# Redesigning a nanobody against a RelE family toxin

Our target is a type II toxin-antitoxin system RelE family toxin from Verrucomicrobiaceae.

Target sequence: MRSIVFHRRAAKYLSRMPRERAIQVRDALREVAGLANIADHPDIKPMSGNLTGWSRLRVGSYRAILTVIEIDNVLYVDALGPRGDIYKG

Starting nanobody, numbered sequentially: QVQLVESGGGLVQAGGSLRLSCAASGSISSIRQMGWYRQAPGKERELVAAINYIVGKSYYADSVKGRFTISRDNAKNTVYLQMNSLKPEDTAVYYCAANRLGFGSPYWGQGTQVTVSS

This is the structural model for those sequences.
């Protein structure tokens, strides 16, 4: 199982969420962290083109932007926010 | 709060090479992805190459695979686009873009002209 590491901005968002929503997000991240290939998770969508190497995890009305840092066995969570706030280039 | 300055464009004969540079300054620790785009007259801007700043994975458009290489400085402030075996079809203004992911539009440079003569 991979360690979950949050960028400060994602951790801050998580700390402001309602408790029940934060639990749902943490549970979904644990499910993803347990996968050899995170793309096997039904709520993960790998990103492509100019965003290659990043993935988006959907949890209800929230989304997390994340990637796997294989050398450290880490699921790195870079951003967390409500649906619609995340702009793709 | 991120400024991008492209350089290295110019006029070159078909079959030649150029190396573009994109120097980033400002709030550069927020950058997650850097990309090169190009726009020829009368055409839409198209993605050419990109590099993931966290895991180092690169993307190339099919039209440039095997000829172009994106790379980054160890100091992580500059990305390069090495363009080999240039064709007249590569003629365009080349822009670099910095994507912070999450909450905001990418930052764009002003562009550098690449002209490939036959």
């Amino acid at each position: 199982m991979r360690s979950i590491v949050f960028h400060r901005r994602a951790a801050k968002y998580l700390s402001r969420m309602p408790r029940e929503r934060a639990i749902q997000v943490r549970d979904a991240l644990r499910e993803v962290a347990g996968l050899a290939n995170i793309a096997d998770h039904p709520d993960i969508k790998p990103m492509s083109g100019n965003l290659t190497g990043w993935s988006r995890l959907r949890v209800g009305s929230y989304r997390a932007i994340l990637t796997v840092i294989e050398i450290d066995n880490v699921l790195y969570v870079d951003a967390l926010g409500p649906r619609g706030d995340i702009y793709k280039g | 709060q991120v400024q991008l300055v492209e350089s290295g464009g110019g006029l070159v004969q078909a079959g030649g090479s150029l190396r573009l540079s994109c120097a980033a300054s400002g709030s550069i620790s927020s950058i997650r992805q850097m990309g090169w785009y190009r726009q020829a007259p009368g055409k839409e801007r198209e993605l050419v190459a990109a590099i993931n700043y966290i895991v180092g994975k690169s993307y190339y458009a099919d039209s440039v695979k095997g000829r172009f290489t994106i790379s980054r400085d160890n100091a992580k402030n500059t990305v390069y686009l090495q363009m080999n075996s240039l064709k007249p079809e590569d003629t365009a203004v080349y822009y670099c873009a910095a994507n912070r992911l999450g909450f905001g539009s990418p930052y764009w440079g002003q562009g550098t002209q690449v002209t490939v003569s036959s």

All the structures and binding effects here are computed rather than measured, so they may be mistaken.

## Val55Leu + Leu101Ile

Our first candidate, Val55Leu + Leu101Ile, ranks far worse than the starting design, our baseline. In that baseline, Val55 in CDR2 touches the target's Thr67, and Leu101 in CDR3 rests on its Leu51, Trp54 and Ile65. Both changes look conservative, yet no reliable pose emerges, and we can't tell which is responsible.

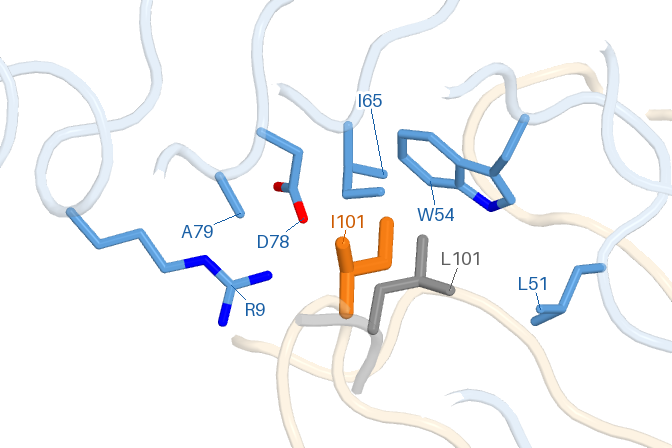
Leu101Ile, overlaid on the baseline pose near target Leu51, Trp54 and Ile65, with the old side chain gray, the new one orange and target residues blue. These views use one predicted model apiece and draw its polar contacts as dashes; some don't hold up in repeat predictions, and the text doesn't count them.

## Tyr59Arg + Asn99Arg

Tyr59Arg + Asn99Arg is predicted to be severely damaging. We trade a CDR2 ring lying against the target's Gly49 for a flexible cation, and add another where CDR3 grazes the target's Asn50 and Leu51. The model finds no convincing complex.

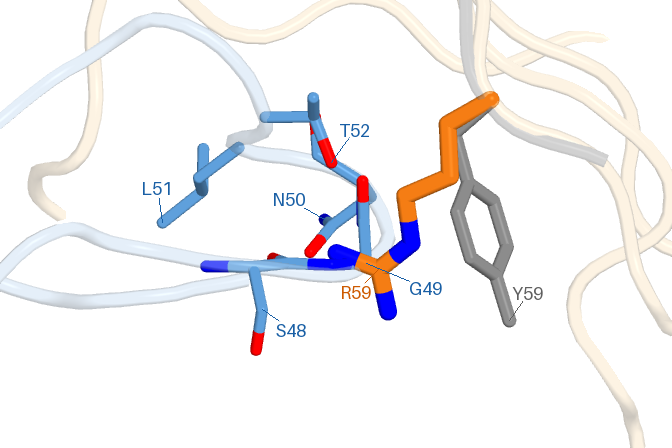
Tyr59Arg, overlaid on the baseline pose beside target Gly49 and Thr52.

## Lys57Tyr + Tyr59Asn + Leu101Arg

Together, Lys57Tyr + Tyr59Asn + Leu101Arg underperform badly in silico. Lys57 only brushes the target's Thr52, but the other two changes replace side chains that pack against the toxin. With no trustworthy pose, we can't apportion the blame.

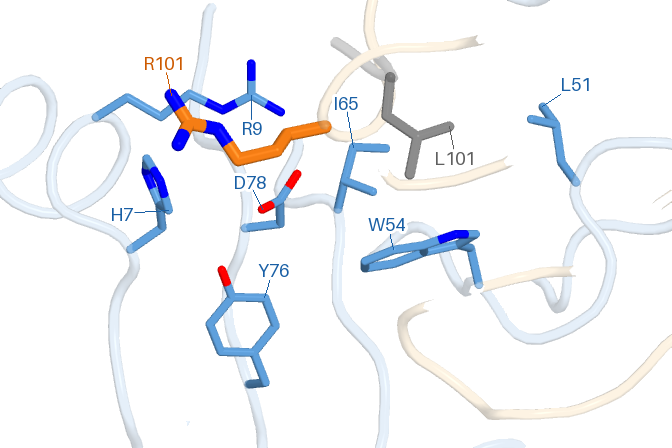
Leu101Arg, overlaid on the baseline pose near target Arg9, Trp54 and Asp78.

## Tyr59Asn

On its own, Tyr59Asn ranks far worse, again without a credible pose. The target's Gly49 has no side chain, so its backbone is exposed for a flat ring to cover. Asparagine is probably too small and polar for that job.

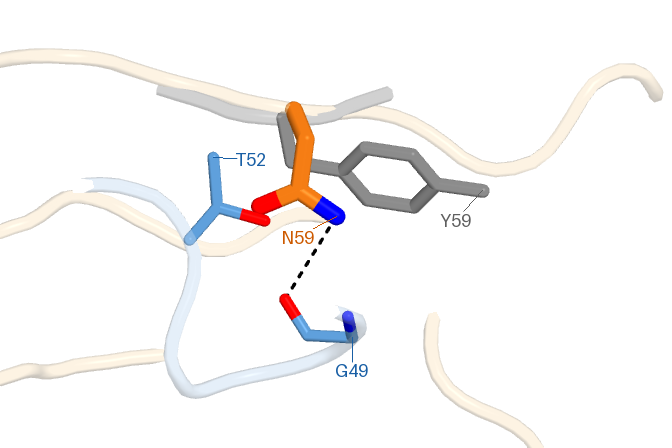
Tyr59Asn with target Gly49 and Thr52.

## Gln33Asn + Lys57Tyr

Gln33Asn + Lys57Tyr is predicted to be strongly advantageous. In CDR1, the shorter amide keeps its hydrogen bonds to the target's Trp54 and the backbone of Asn50 and Thr52, though it sheds some packing. Our Tyr57 now lies on the target's Gly53, and our Tyr59 reaches its Thr52, while framework Tyr37 loses a hydrogen bond.

A closer fit around this target loop may explain the gain, but neither change is isolated. Both enter the baseline.

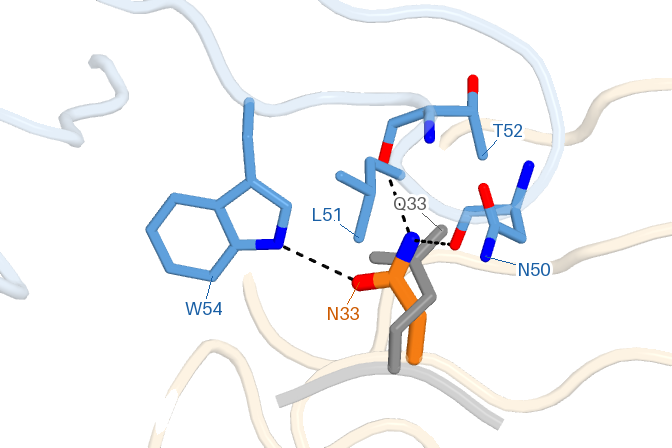
Gln33Asn with target Asn50, Leu51, Thr52 and Trp54.

## Ala50Pro + Asn99Asp + Leu101Phe

With Ala50Pro + Asn99Asp + Leu101Phe, the candidate ranks far worse. Our Ala50 sits against the target's Asn50, and proline could distort the backbone there. CDR3 also acquires a charge and a bulky ring, but without a dependable pose, any explanation is a guess.

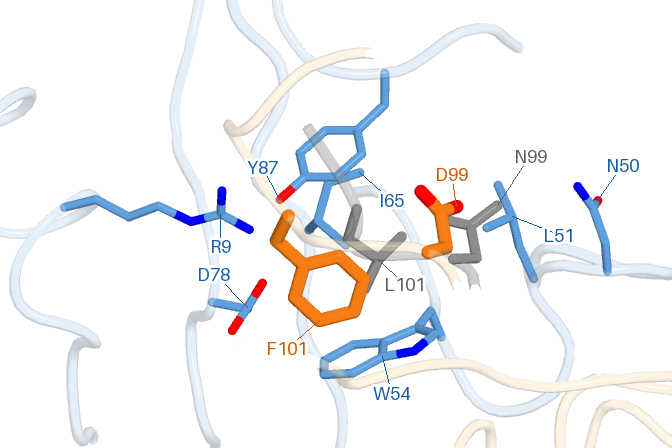
Leu101Phe and Asn99Asp, overlaid on the baseline pose near target Asn50, Leu51 and Trp54.

## Leu101Lys

Leu101Lys alone is predicted to be highly damaging. Leucine lies on the target's Leu51 and Trp54, with its backbone hydrogen-bonded to Arg9. Lysine may suit that greasy spot poorly in this baseline, although we have no reliable structure to check.

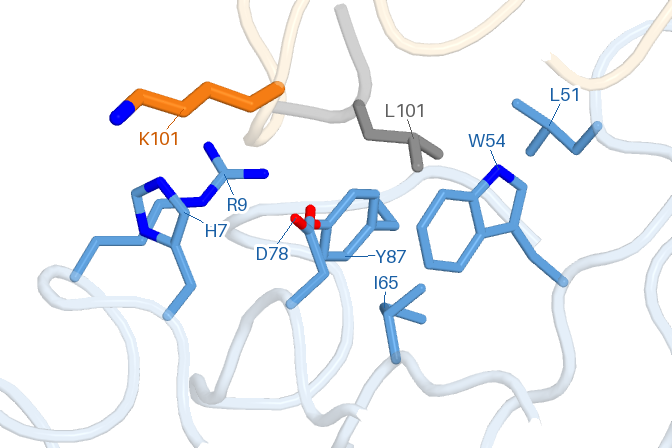
Leu101Lys, overlaid on the baseline pose near target Arg9, Leu51 and Trp54.

## Asn99Phe + Leu101Arg

Next, Asn99Phe + Leu101Arg underperforms by a wide margin in silico, and the nanobody shifts. Phe99 lands on the target's Ile71, away from the loop that asparagine grazed, while Arg101 finds no steady partner. We're apparently seeing a poorer way of docking.

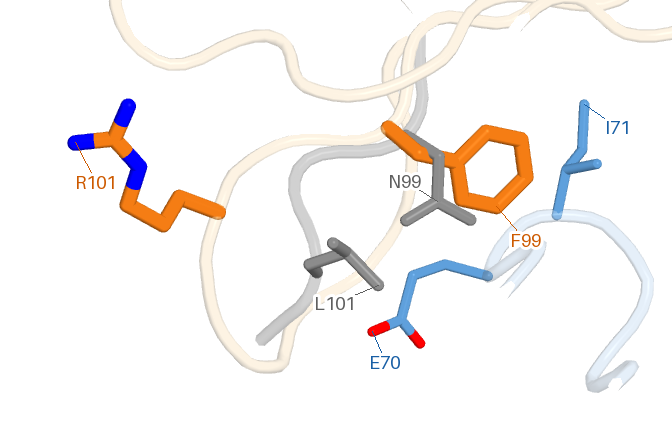
Leu101Arg and Asn99Phe near target Glu70 and Ile71, with the old binder overlaid on the new pose.

## Tyr53Leu + Tyr57Lys + Leu101Ala

Tyr53Leu + Tyr57Lys + Leu101Ala outperforms the baseline in silico, and we carry all three forward. Our residue 53 makes no lasting contact before or after, and the restored Lys57 still touches the target's Gly53. Ala101 gives up leucine's packing and merely skims the target's Arg9 and Asp78, while our Asn33 and Asn99 settle onto its Leu51.

So leucine is dispensable in this setting. Perhaps its neighbors gain room, but no single change can claim the credit.

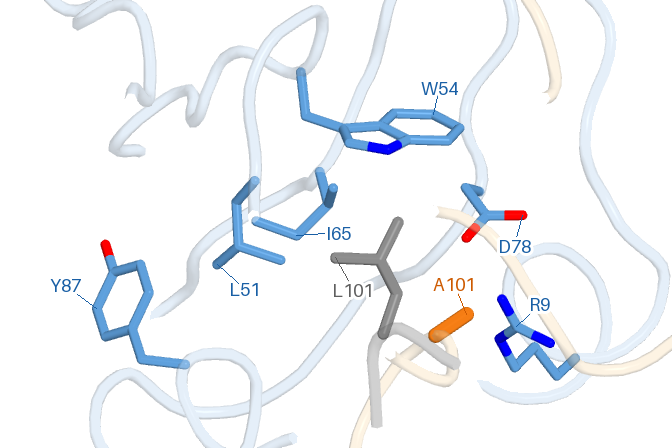
Leu101Ala with target Arg9, Leu51, Trp54 and Asp78.

## Ala101Arg

Ala101Arg ranks better and gives us a new baseline. Arginine hydrogen-bonds to the target's His7 and the backbone of Asp78, and packs along both residues and Arg9, despite the like charge. Meanwhile, our Phe103 picks up the target's Met47 and Leu51.

Notice that arginine appeared here in two earlier candidates that ranked far worse. Those differed at other positions too, so its value seems to depend on its surroundings.

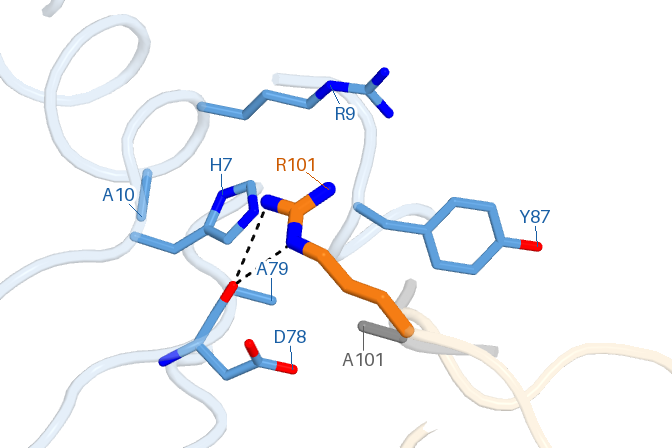
Ala101Arg with target His7, Arg9 and Asp78.

## Asn52Gln + Val55Tyr + Gly102Trp

The prediction for Asn52Gln + Val55Tyr + Gly102Trp is heavy damage. Trp102 covers a broad patch including the target's Met47, Leu51 and Trp54, which sounds attractive. But the pose moves: Gln52 swaps a hydrogen bond to the target's Thr52 backbone for one to Thr67, Tyr55 keeps Ile69 but leaves Thr67, and our Tyr59 comes off Gly49. The added bulk plausibly pushes established contacts out of register.

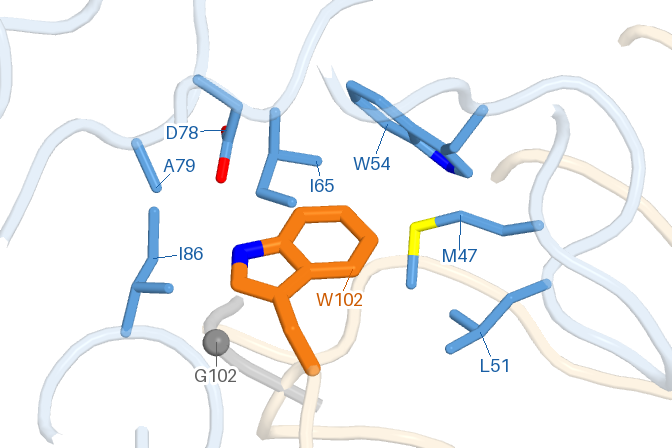
Gly102Trp with target Met47, Leu51, Trp54 and Ile65.

## Arg32Ser + Tyr59Ser

Arg32Ser + Tyr59Ser ranks far below the baseline. CDR1 loses its salt bridge to the target's Asp78, and Ser59 offers a hydrogen bond to the Gly49 backbone in place of ring packing. Our Arg101 takes over the salt bridge but stops packing on the target's His7 and Arg9. Either change could be costly, and we've already seen a small polar residue fare poorly at 59.

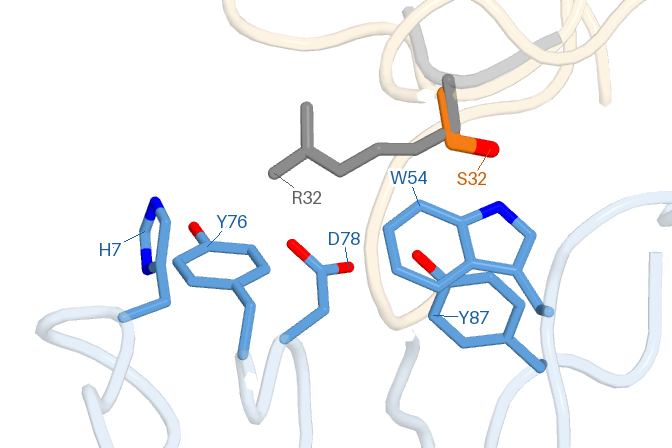
Arg32Ser with target His7, Trp54, Asp78 and Tyr87.

## Ile54Thr

The single CDR2 change Ile54Thr underperforms sharply in silico. Threonine still touches the target's Trp54 and adds Ile69, but our Arg32 loses packing on Asp78, and our Val55 loses Thr67. This nonpolar surface may prefer isoleucine to a hydroxyl, though the contacts hardly explain so large a drop.

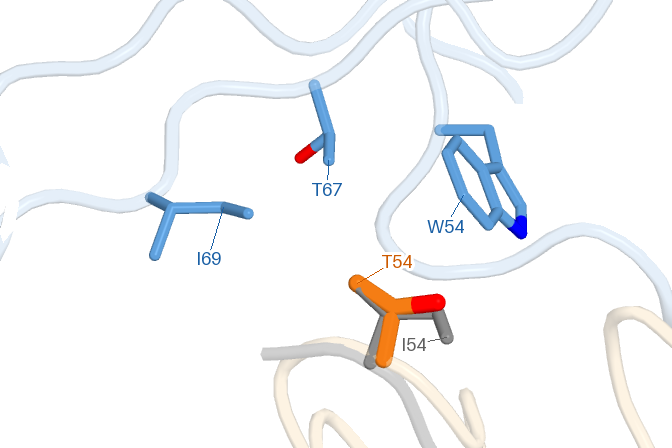
Ile54Thr with target Trp54, Thr67 and Ile69.

## Arg101Thr

Arg101Thr ranks worse, though less dramatically. Threonine hydrogen-bonds to the target's Arg9 and Asp78 and touches Trp54, but no longer reaches His7. Our Phe103 also loses the target's Met47, Leu51 and Trp54. As with the alanine comparison, arginine seems to help both directly and by positioning that ring.

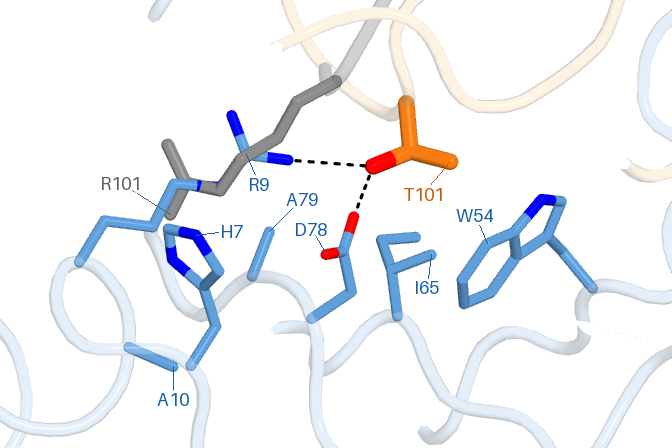
Arg101Thr with target His7, Arg9, Trp54 and Asp78.

## Ser58Thr + Phe103Tyr

Ser58Thr + Phe103Tyr is predicted to be tolerated, ranking about level, so the baseline stays. Our residue 58 just grazes the target's Thr52 either way. Tyr103 keeps the ring on the target's Leu51, Trp54 and Ile65, losing Met47 but hydrogen-bonding to Asp78, which may be an even trade.

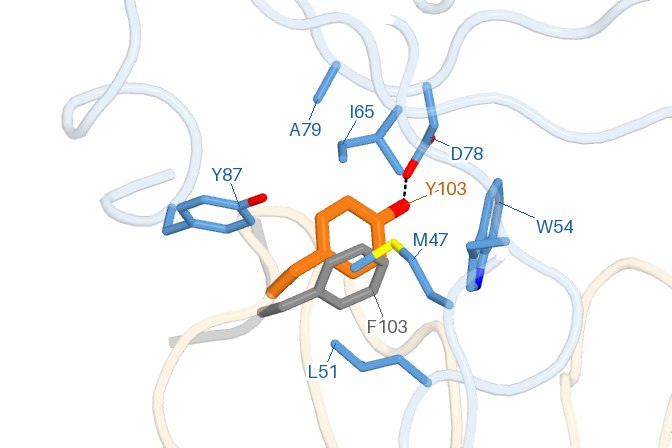
Phe103Tyr with target Met47, Leu51, Trp54, Ile65 and Asp78.

## Ile51Arg + Asn52Ser

Ile51Arg + Asn52Ser is predicted to be very damaging, leaving no convincing pose. Our Asn52 hydrogen-bonds to the target's Thr52 backbone and packs on Gly53 and Trp54, a reach serine may lack. Our Ile51 scarcely meets the target, but isoleucine there typically supports the nanobody's fold, so either change might be responsible.

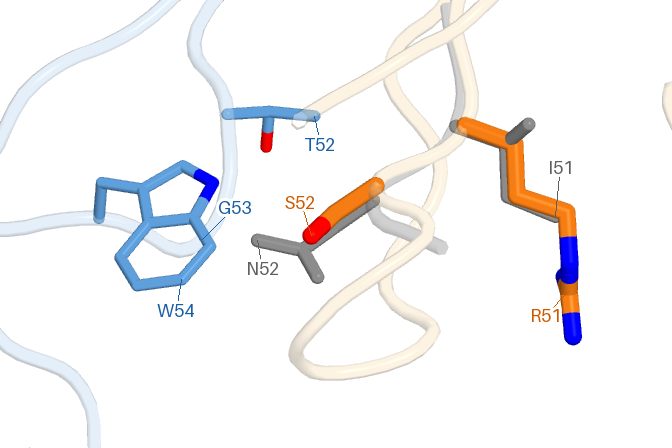
Asn52Ser and Ile51Arg, overlaid on the baseline pose near target Thr52, Gly53 and Trp54.

## What this target wants

The best design overall carries Gln33Asn + Tyr53Leu + Leu101Arg, with position 57 back to lysine. It ranks far better than the start, with a confidently predicted interface.

Final sequence: QVQLVESGGGLVQAGGSLRLSCAASGSISSIRNMGWYRQAPGKERELVAAINLIVGKSYYADSVKGRFTISRDNAKNTVYLQMNSLKPEDTAVYYCAANRRGFGSPYWGQGTQVTVSS

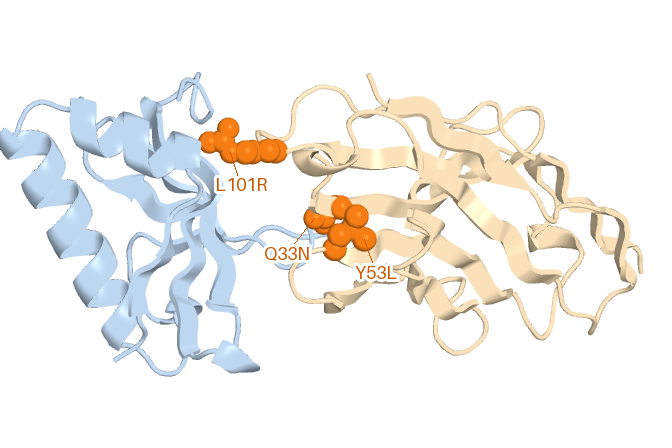
The whole final complex, with the target pale blue, the binder pale orange and side chains that differ from the start as orange spheres.

The predictions favor a close fit around the target's stretch from Gly49 to Trp54. On the nanobody, that means short amides at 33 and 52 to hydrogen-bond with the target backbone, tyrosine at 59 over Gly49, and hydrophobic isoleucine at 54 against Trp54. At 103, either phenylalanine or tyrosine can cover the target's Leu51, Trp54 and Ile65.

Around the target's Asp78, they favor arginine at the nanobody's 32 for the salt bridge. In the final setting, arginine at 101 also beats alanine and threonine, reaching the target's His7.

They argue against small polar replacements at the nanobody's 54 and 59. More tentatively, since these changes came in groups, avoid removing Arg32, replacing Asn52, or adding bulk at 55, 99 and 102. And judge position 101 together with the rest of the design, because the same side chain can fare very differently from one candidate to another.